User: The target is a bacterial PIN domain-containing protein, and the binder is a nanobody of 114 residues. Numbering runs straight along each chain, not by an antibody scheme.
Target sequence: MRDKVFLDTNVIVYLFDKSEDKKHKTAKELFNKCVLERELFISAQVINEFVVIASQKIKNPLSLEEIKKRIAFLSDAAIVVNISLATCNSAINLKSQHKISYWDALIAASALENKCAVLYTEDLHNGLVINDKLSVSNPFL
Starting binder sequence: QVQLQESGGGLVQAGGSLRLSCAASGSVIHITLSGWYRQAPGKQREFVAISMFDAPDYAGSVKGRFTISRDNAKNTVYLQMNSLEPEDTAVYYCNVLRNRRNYWGQGTQVTVSA

Predicted complex (target, then binder):
């Protein structure tokens, strides 16, 4: 049985952004280890945020055609989960409980809904445990 | 289902070269993430090389000497091993990720004599 892990958008962005040399290398190493040893999850939110960030905000923006190829690669390696009204309601509760942004709470809610043991992200407090079930880990520290 | 078959192993003197091949059959059409691992007797299996979307990565001990490549038309992954050392002696396994599943070959023995 393989533990389920969830990757936040920032990990995915660093995976494909060569301009952040150290974090790019770390993201590749983490991704490769996860696909080999774990069951890997991302959500539609991660994909949507990746499209915006990679096309507009990183130092060397990707074309939409390049982004489509990366999304195809991600879908081959990871389970891409949908976001439902139930997911959103769970996120509202988590935002209240942990004083985090709604968008971070929605990532965490998606991970919990899919029974992930670990959420990899740069943005939340490293070592936070949500609902005694989901461990938040910052792989870039 | 994907089946992987390694070939190209054997006995070679230190300083020599070998090229390992890993042919994938079954339902695999595109090899987008693949790698090579090795295991010496009494030791844990260790990472050698990995190829994902773009540039490959290598273990420090083989960087500059080994090159991973692939031929998608033949569904085959390669490991070119140059400047071989006795420490490279191991069973080499290829790995392919497809549709969120890892597939492994049976391994091919590489023995490097002093």
């Amino acid at each position: 049985m393989r533990d389920k892990v969830f990757l936040d958008t920032n990990v995915i962005v660093y995976l494909f952004d060569k301009s952040e040399d150290k974090k790019h290398k770390t993201a590749k190493e983490l991704f490769n280890k996860c696909v080999l040893e774990r069951e890997l999850f991302i959500s539609a939110q991660v994909i949507n945020e990746f499209v915006v960030i990679a096309s507009q905000k990183i130092k060397n923006p990707l074309s939409l055609e390049e982004i489509k190829k990366r999304i195809a690669f991600l879908s081959d390696a990871a389970i891409v989960v949908n976001i439902s009204l139930a997911t959103c309601n769970s996120a509202i509760n988590l935002k209240s409980q942990h004083k985090i942004s709604y968008w971070d709470a929605l990532i965490a809610a998606s991970a919990l809904e899919n029974k992930c043991a670990v959420l990899y992200t740069e943005d939340l407090h490293n070592g936070l445990v949500i609902n005694d079930k989901l461990s938040v880990s910052n792989p870039f520290l | 289902q994907v089946q992987l078959q390694e070939s190209g192993g054997g006995l070679v003197q230190a300083g020599g070269s070998l090229r390992l091949s890993c042919a994938a059959s079954g339902s695999v059409i595109h090899i987008t993430l693949s790698g090579w691992y090795r295991q010496a007797p009494g030791k844990q299996r260790e990472f050698v090389a990995i190829s994902m979307f773009d540039a490959p990565d290598y273990a420090g001990s083989v960087k500059g000497r080994f090159t991973i490549s692939r031929d998608n038309a033949k569904n085959t992954v390669y490991l070119q091993m140059n400047s071989l050392e006795p420490e490279d002696t191991a069973v080499y396994y290829c790995n392919v990720l497809r549709n969120r599943r890892n597939y492994w070959g049976q391994g091919t023995q590489v023995t490097v004599s002093a």
How does the starting design sit?

Advisor: All three CDRs touch the target, mostly along its helices. In CDR1, Leu33 rests on target Phe73. In CDR2, Met52 reaches Leu15, Lys28, Phe31 and Phe73, Phe53 covers Lys69, Arg70 and Phe73, and Asp54 forms salt bridges with Lys18 and Lys28. In CDR3, Leu97 meets Val35 and Ala77, Arg100 runs along Ser75 to Ile79, and the Asn102 side chain hydrogen-bonds to the backbone of Val35. Every structure and every effect on binding discussed here is a plausible estimate from a prediction model, not a laboratory measurement.

User: Start in CDR3. What does the mutation arginine 100 to methionine do?

Advisor: Predicted affinity decreases, so the starting design remains the running best. The Arg100 side chain hydrogen-bonds to the backbone of target Ser75, and Met100 loses that bond. The backbone pairing with Asp76 and the contacts with Ala77, Ala78 and Ile79 all persist. The likely reason is that methionine is greasy and cannot replace arginine's polar contact.

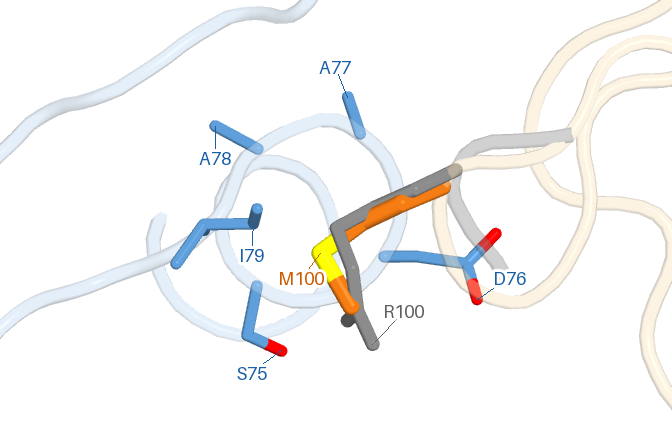
Arginine 100 to methionine beside target residues Ser75 to Ile79, with the old side chain in gray, the new one in orange and the target's residues in blue. Dashes in these pictures mark polar contacts in a single prediction; the text follows the consensus of the predictions, so the two can differ.

User: Now CDR1, with Arg100 kept. What about threonine 32 to tyrosine?

Advisor: This mutation is predicted to be beneficial, and Tyr32 joins the running best. Thr32 makes only slight contact with target Phe73 and Asp76, whereas Tyr32 lies firmly against Phe73. A larger aromatic side chain probably suits this greasy patch better than a small polar one.

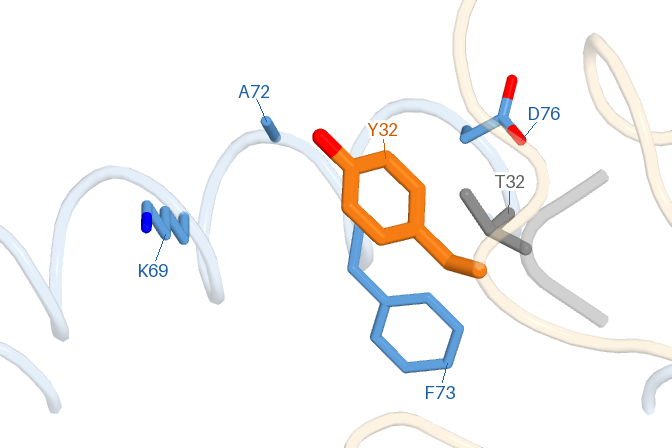
Threonine 32 to tyrosine, near target residues Lys69, Ala72, Phe73 and Asp76.

User: On top of Tyr32, how does arginine 100 to glutamine fare?

Advisor: Predicted binding is essentially unchanged, and Arg100 stays. Gln100 hydrogen-bonds through its side chain to the backbone of target Ser75 and Ala78, keeps the backbone pairing with Asp76, and gives up contact with Ala77. Elsewhere, binder His30 gains a hydrogen bond to Asp76, while Leu33 loses Phe31 and Ile50 loses Asn32. Glutamine has no charge, but it is long and polar, which may be why it can stand in for arginine.

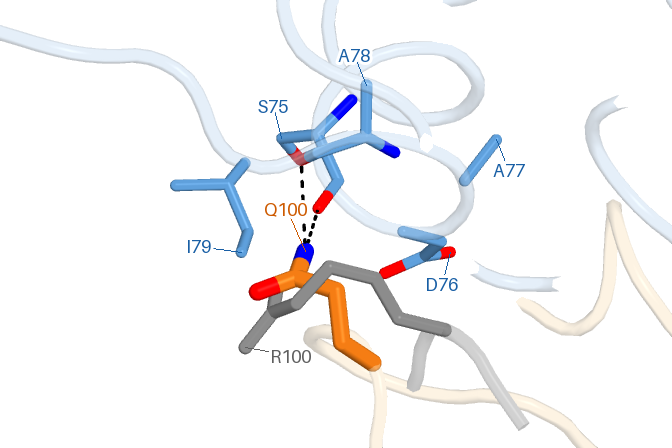
Arginine 100 to glutamine, with target residues Ser75, Asp76, Ala77, Ala78 and Ile79.

User: The next candidate carries three mutations: tyrosine 32 to arginine in CDR1, and phenylalanine 53 to tyrosine and alanine 55 to leucine in CDR2. What happens?

Advisor: The combination is predicted to be deleterious, and none of it is carried forward. Arg32 does gain a salt bridge with target Asp76 and still touches Phe73. Tyr53 gains a hydrogen bond to Arg70 but loses Phe16 and Phe73, and Leu55 adds almost nothing near Lys18. The loss of greasy contact at position 53 may outweigh the new polar bonds, but the three mutations cannot be separated.

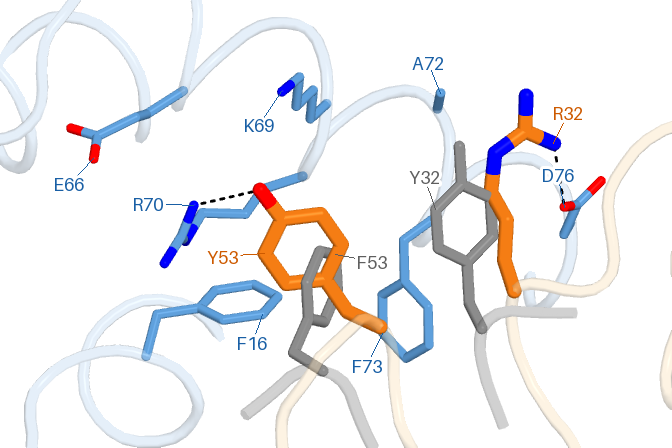
Phenylalanine 53 to tyrosine and tyrosine 32 to arginine, among target residues Phe16, Glu66, Lys69, Arg70, Ala72, Phe73 and Asp76.

User: Methionine 52 sits in the middle of the CDR2 contact. What if it becomes isoleucine?

Advisor: Predicted affinity increases, and Ile52 enters the running best. It keeps Met52's contacts with target Leu15, Lys28 and Phe73 but gives up Phe31. Around it, binder Tyr37 gains a hydrogen bond to Asn32, the Pro56 backbone gains one to Lys28, and Asp57 forms a salt bridge with Lys25. Isoleucine is as greasy as methionine but more compact, which may let the neighboring residues settle closer.

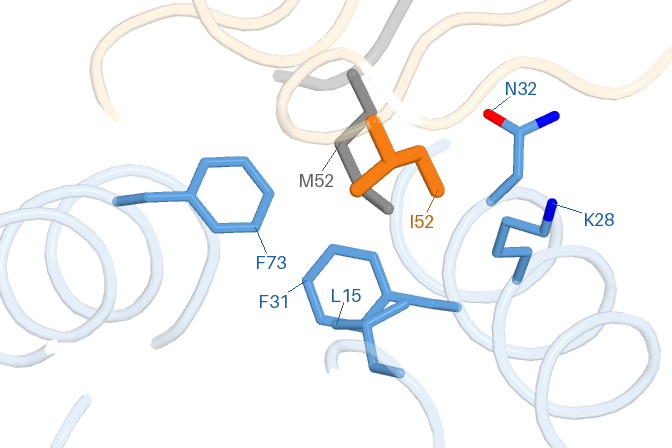
Methionine 52 to isoleucine, with target residues Leu15, Lys28, Phe31, Asn32 and Phe73.

User: Another triple: tyrosine 32 to tryptophan in CDR1, tyrosine 58 to glycine in CDR2 and arginine 98 to tyrosine in CDR3. Does it help?

Advisor: No, it is predicted to destabilize the complex strongly, and the running best stands. Trp32 holds target Phe73 and adds Asp76, so contact there is not lost. Gly58 gives up a slight touch on Lys25, and Tyr98 loses Arg98's salt bridge with Asp76. The lost charge pairing is one possible cause, but nothing here isolates it.

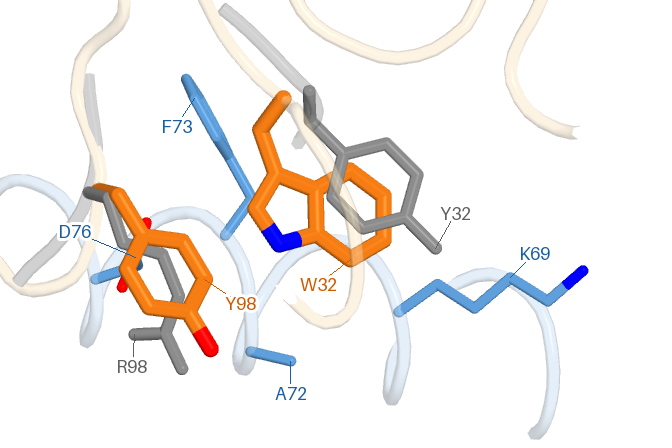
Tyrosine 32 to tryptophan and arginine 98 to tyrosine, near target residues Lys69, Ala72, Phe73 and Asp76.

User: And leucine 33 to tyrosine, tyrosine 58 to methionine and arginine 98 to serine together?

Advisor: Predicted binding is reduced, so all three are dropped. Tyr33 actually gains contacts, reaching target Asn32 and Val35 as well as Phe31 and Phe73, with a hydrogen bond to Asn32. Met58 changes little, and Ser98 loses the salt bridge with Asp76. The contact list favors Tyr33, so it does not explain the result well. Burying a polar group among greasy residues may carry a cost.

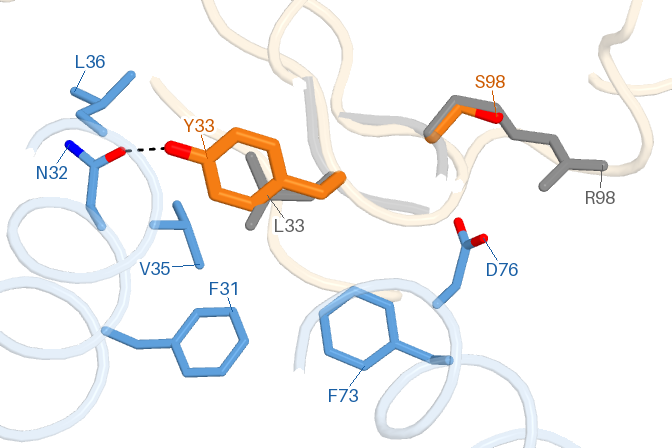
Leucine 33 to tyrosine and arginine 98 to serine, with target residues Phe31, Asn32, Val35, Leu36, Phe73 and Asp76.

User: Asparagine 99 is in CDR3, next to Arg100. What does changing it to glutamine do?

Advisor: The mutation is predicted to be neutral, and Asn99 is retained. The bond here runs from the binder's backbone to target Asp76, and it survives in Gln99. That probably explains the tolerance, since the side chain has no listed contact of its own.

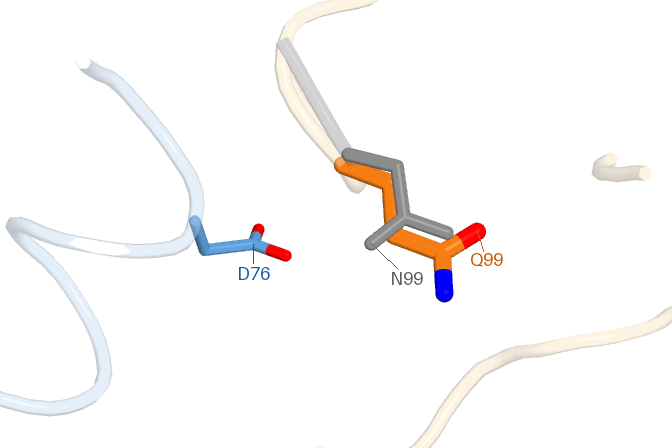
Asparagine 99 to glutamine beside target residue Asp76.

User: Arginine 100 to methionine again, but now with Tyr32 and Ile52 in place?

Advisor: Predicted affinity drops sharply, a larger loss than in the starting design, and Arg100 stays. Met100 keeps the backbone pairing with target Asp76 and the contacts with Ala77, Ala78 and Ile79. The losses are elsewhere: Leu33 leaves Phe31, Tyr37 loses its hydrogen bond to Asn32, and Ile52 leaves Leu15. Swapping a charged side chain for a greasy one may disturb how the whole binder sits, though the contacts at position 100 do not show it directly.

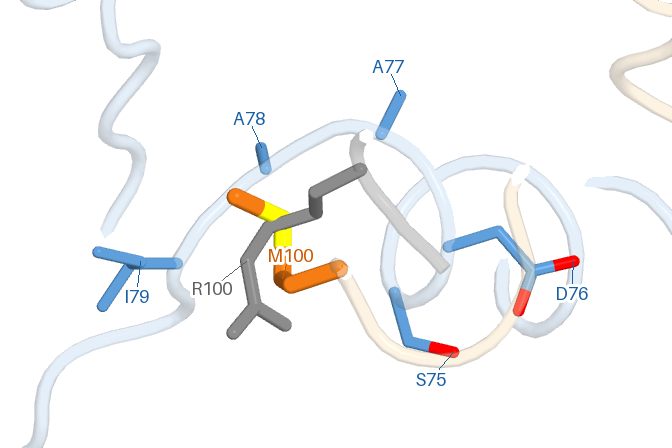
Arginine 100 to methionine in the running best, with target residues Ser75, Asp76, Ala77, Ala78 and Ile79.

User: At the far end of CDR3, what about asparagine 102 to aspartate?

Advisor: It is predicted to be strongly deleterious, and Asn102 remains. Its side chain hydrogen-bonds to the backbone of target Val35. Asp102 loses that bond and forms a salt bridge with Arg38 instead. Tyr37's bond to Asn32 and Ile52's contact with Leu15 go too. The added negative charge probably pulls this end of the loop toward Arg38, at the expense of the original fit.

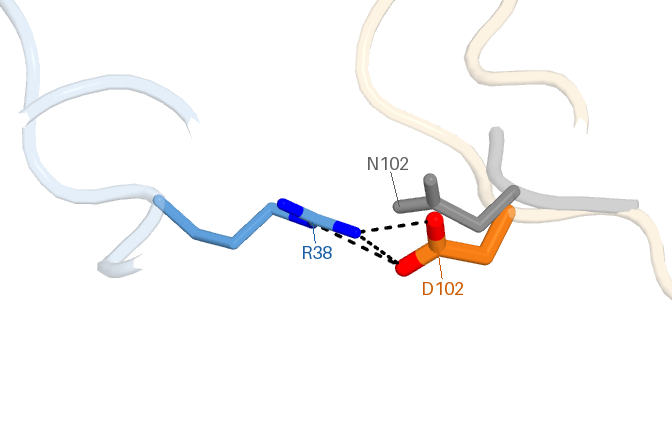
Asparagine 102 to aspartate near target residue Arg38, with the old binder laid onto the new pose.

User: Now phenylalanine 53 to glutamine and tyrosine 58 to glutamine in CDR2, plus leucine 97 to proline in CDR3?

Advisor: Predicted binding is far weaker, and the running best is untouched. The model does not settle on a trustworthy placement for this candidate, so its new contacts cannot be read. What is at stake is clear: Phe53 covers target Phe16, Lys69, Arg70 and Phe73, and Leu97 meets Val35 and Ala77. Replacing greasy Phe53 with a polar side chain is a plausible contributor, but the three effects cannot be told apart.

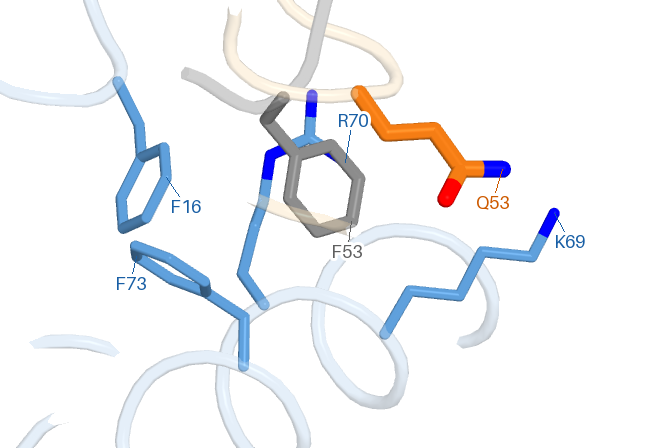
Phenylalanine 53 to glutamine, with target residues Phe16, Lys69, Arg70 and Phe73.

User: Back to position 99: asparagine to histidine?

Advisor: Predicted affinity barely moves, so Asn99 stays. As with glutamine, the backbone hydrogen bond to target Asp76 is preserved. The side chain again seems to matter little.

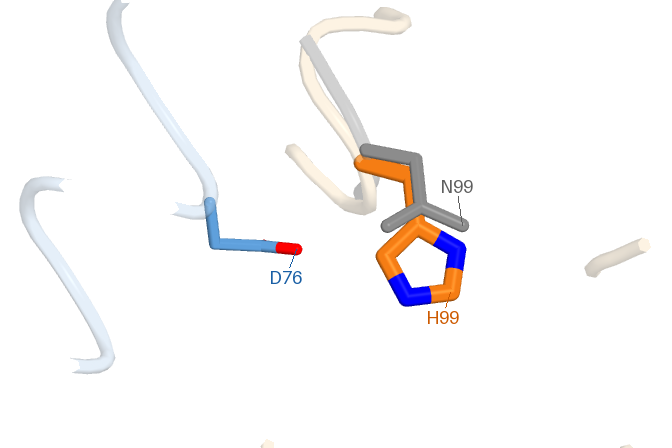
Asparagine 99 to histidine beside target residue Asp76.

User: What about arginine 100 to asparagine, which is polar but short?

Advisor: This one is predicted to destabilize the complex badly, and Arg100 is kept. Asn100 retains the backbone pairing with target Asp76 and touches Ala78 and Ile79, but loses Ala77. Leu33 also leaves Phe31, and Tyr37 loses its bond to Asn32. Polarity alone appears insufficient; the side chain probably needs length as well.

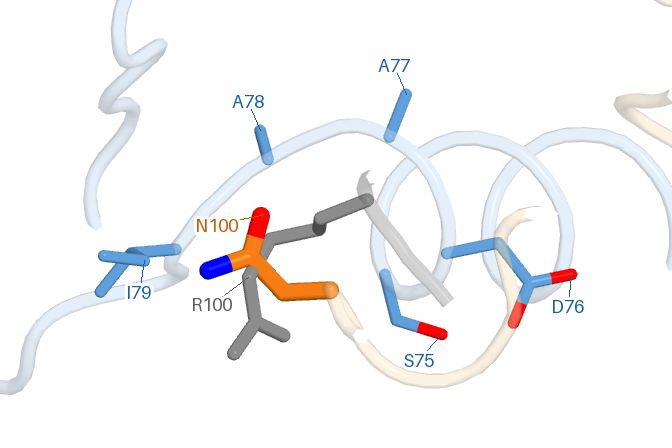
Arginine 100 to asparagine, with target residues Ser75, Asp76, Ala77, Ala78 and Ile79.

User: Another triple: leucine 33 to methionine in CDR1, with phenylalanine 53 to leucine and aspartate 57 to tryptophan in CDR2?

Advisor: Predicted affinity increases, and all three mutations join the running best. Met33 keeps target Phe31 and Phe73 and adds Asn32 and Val35. Leu53 holds Phe16, Arg70 and Phe73 while releasing Lys69. Trp57 trades Asp57's salt bridge with Lys25 for contact with Lys28, and removes a negative charge lying close to Glu29. Tyr32 also spreads onto Ala72 and Asp76. More greasy contact is a reasonable explanation, but the credit belongs to the set.

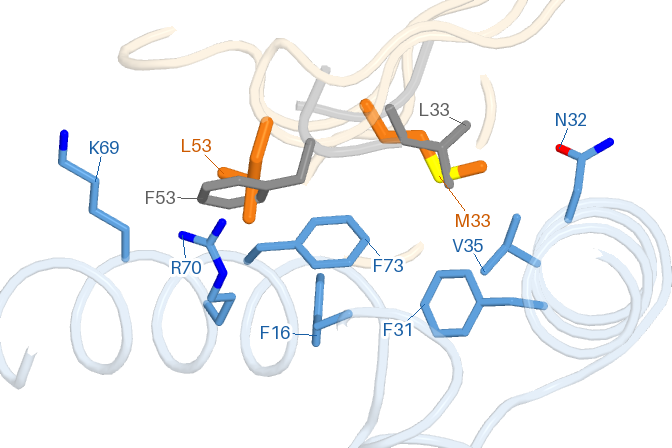
Phenylalanine 53 to leucine and leucine 33 to methionine, among target residues Phe16, Phe31, Asn32, Val35, Lys69, Arg70 and Phe73.

User: Alanine 55, also in CDR2, has no steady contact now. Does isoleucine help?

Advisor: It is predicted to make no real difference, so Ala55 stays. Ile55 does reach target Lys18, but a greasy side chain probably gains little from a charged lysine.

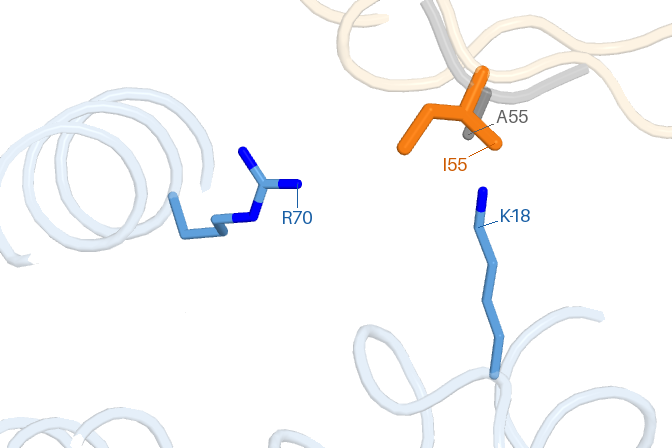
Alanine 55 to isoleucine, near target residues Lys18 and Arg70.

User: And arginine 98 to glycine, which removes the CDR3 side chain altogether?

Advisor: Predicted binding holds steady, and Arg98 is retained. Gly98 loses the salt bridge with target Asp76 and only grazes that residue. The bridge therefore seems to contribute little in this design, perhaps because it is exposed to water.

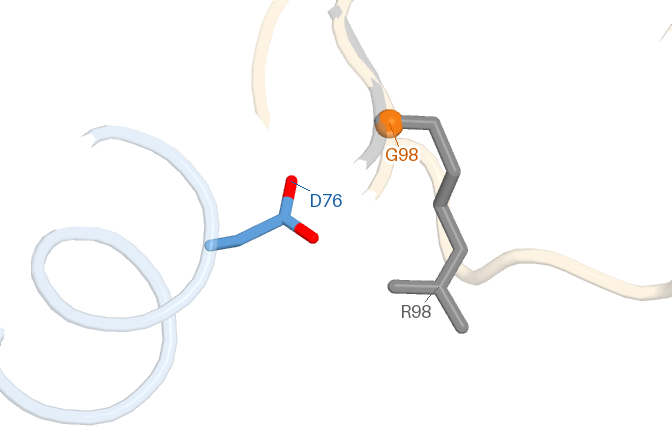
Arginine 98 to glycine beside target residue Asp76.

User: Where does that leave the running best?

Advisor: The overall best carries Tyr32, Met33, Ile52, Leu53 and Trp57, and its predicted affinity is far higher than that of the starting design.
Final binder sequence: QVQLQESGGGLVQAGGSLRLSCAASGSVIHIYMSGWYRQAPGKQREFVAISILDAPWYAGSVKGRFTISRDNAKNTVYLQMNSLEPEDTAVYYCNVLRNRRNYWGQGTQVTVSA

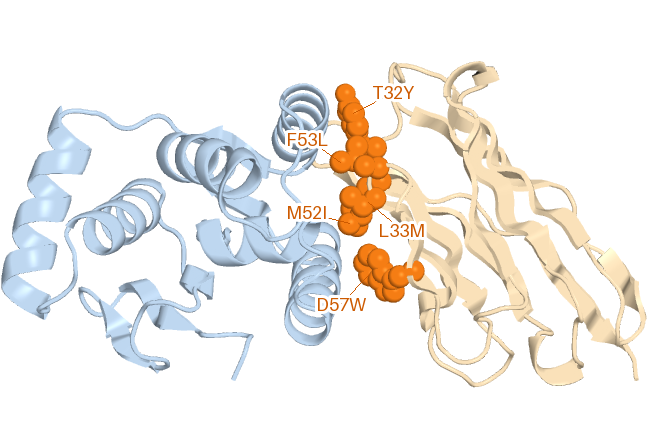
The whole final complex, with the target in pale blue, the binder in pale orange and the side chains that differ from the start as orange spheres.

User: So what does this target want from a binder?

Advisor: The predictions favor a greasy surface centered on target Phe73, framed by a few exact polar contacts. At position 32, an aromatic tyrosine clearly beats threonine. At 52, compact isoleucine beats methionine. Methionine at 33, leucine at 53 and tryptophan at 57 are favored as a group, so their separate shares are unknown. Polar replacements at 53 appear only in candidates that lose, always with other mutations, so avoiding them is a cautious choice.

In CDR3, position 100 wants a side chain both long and polar: arginine or glutamine holds up, while methionine and asparagine do not. Position 102 favors asparagine, which bonds to the backbone of Val35, and aspartate is best avoided there. Position 99 works through its backbone, so its side chain is open to change. Positions 55 and 98 also tolerate the single mutations tried, which makes them poor places to look for large gains. Finally, a new salt bridge or a longer contact list is no guarantee: several candidates gain one or the other and are still predicted to bind less well.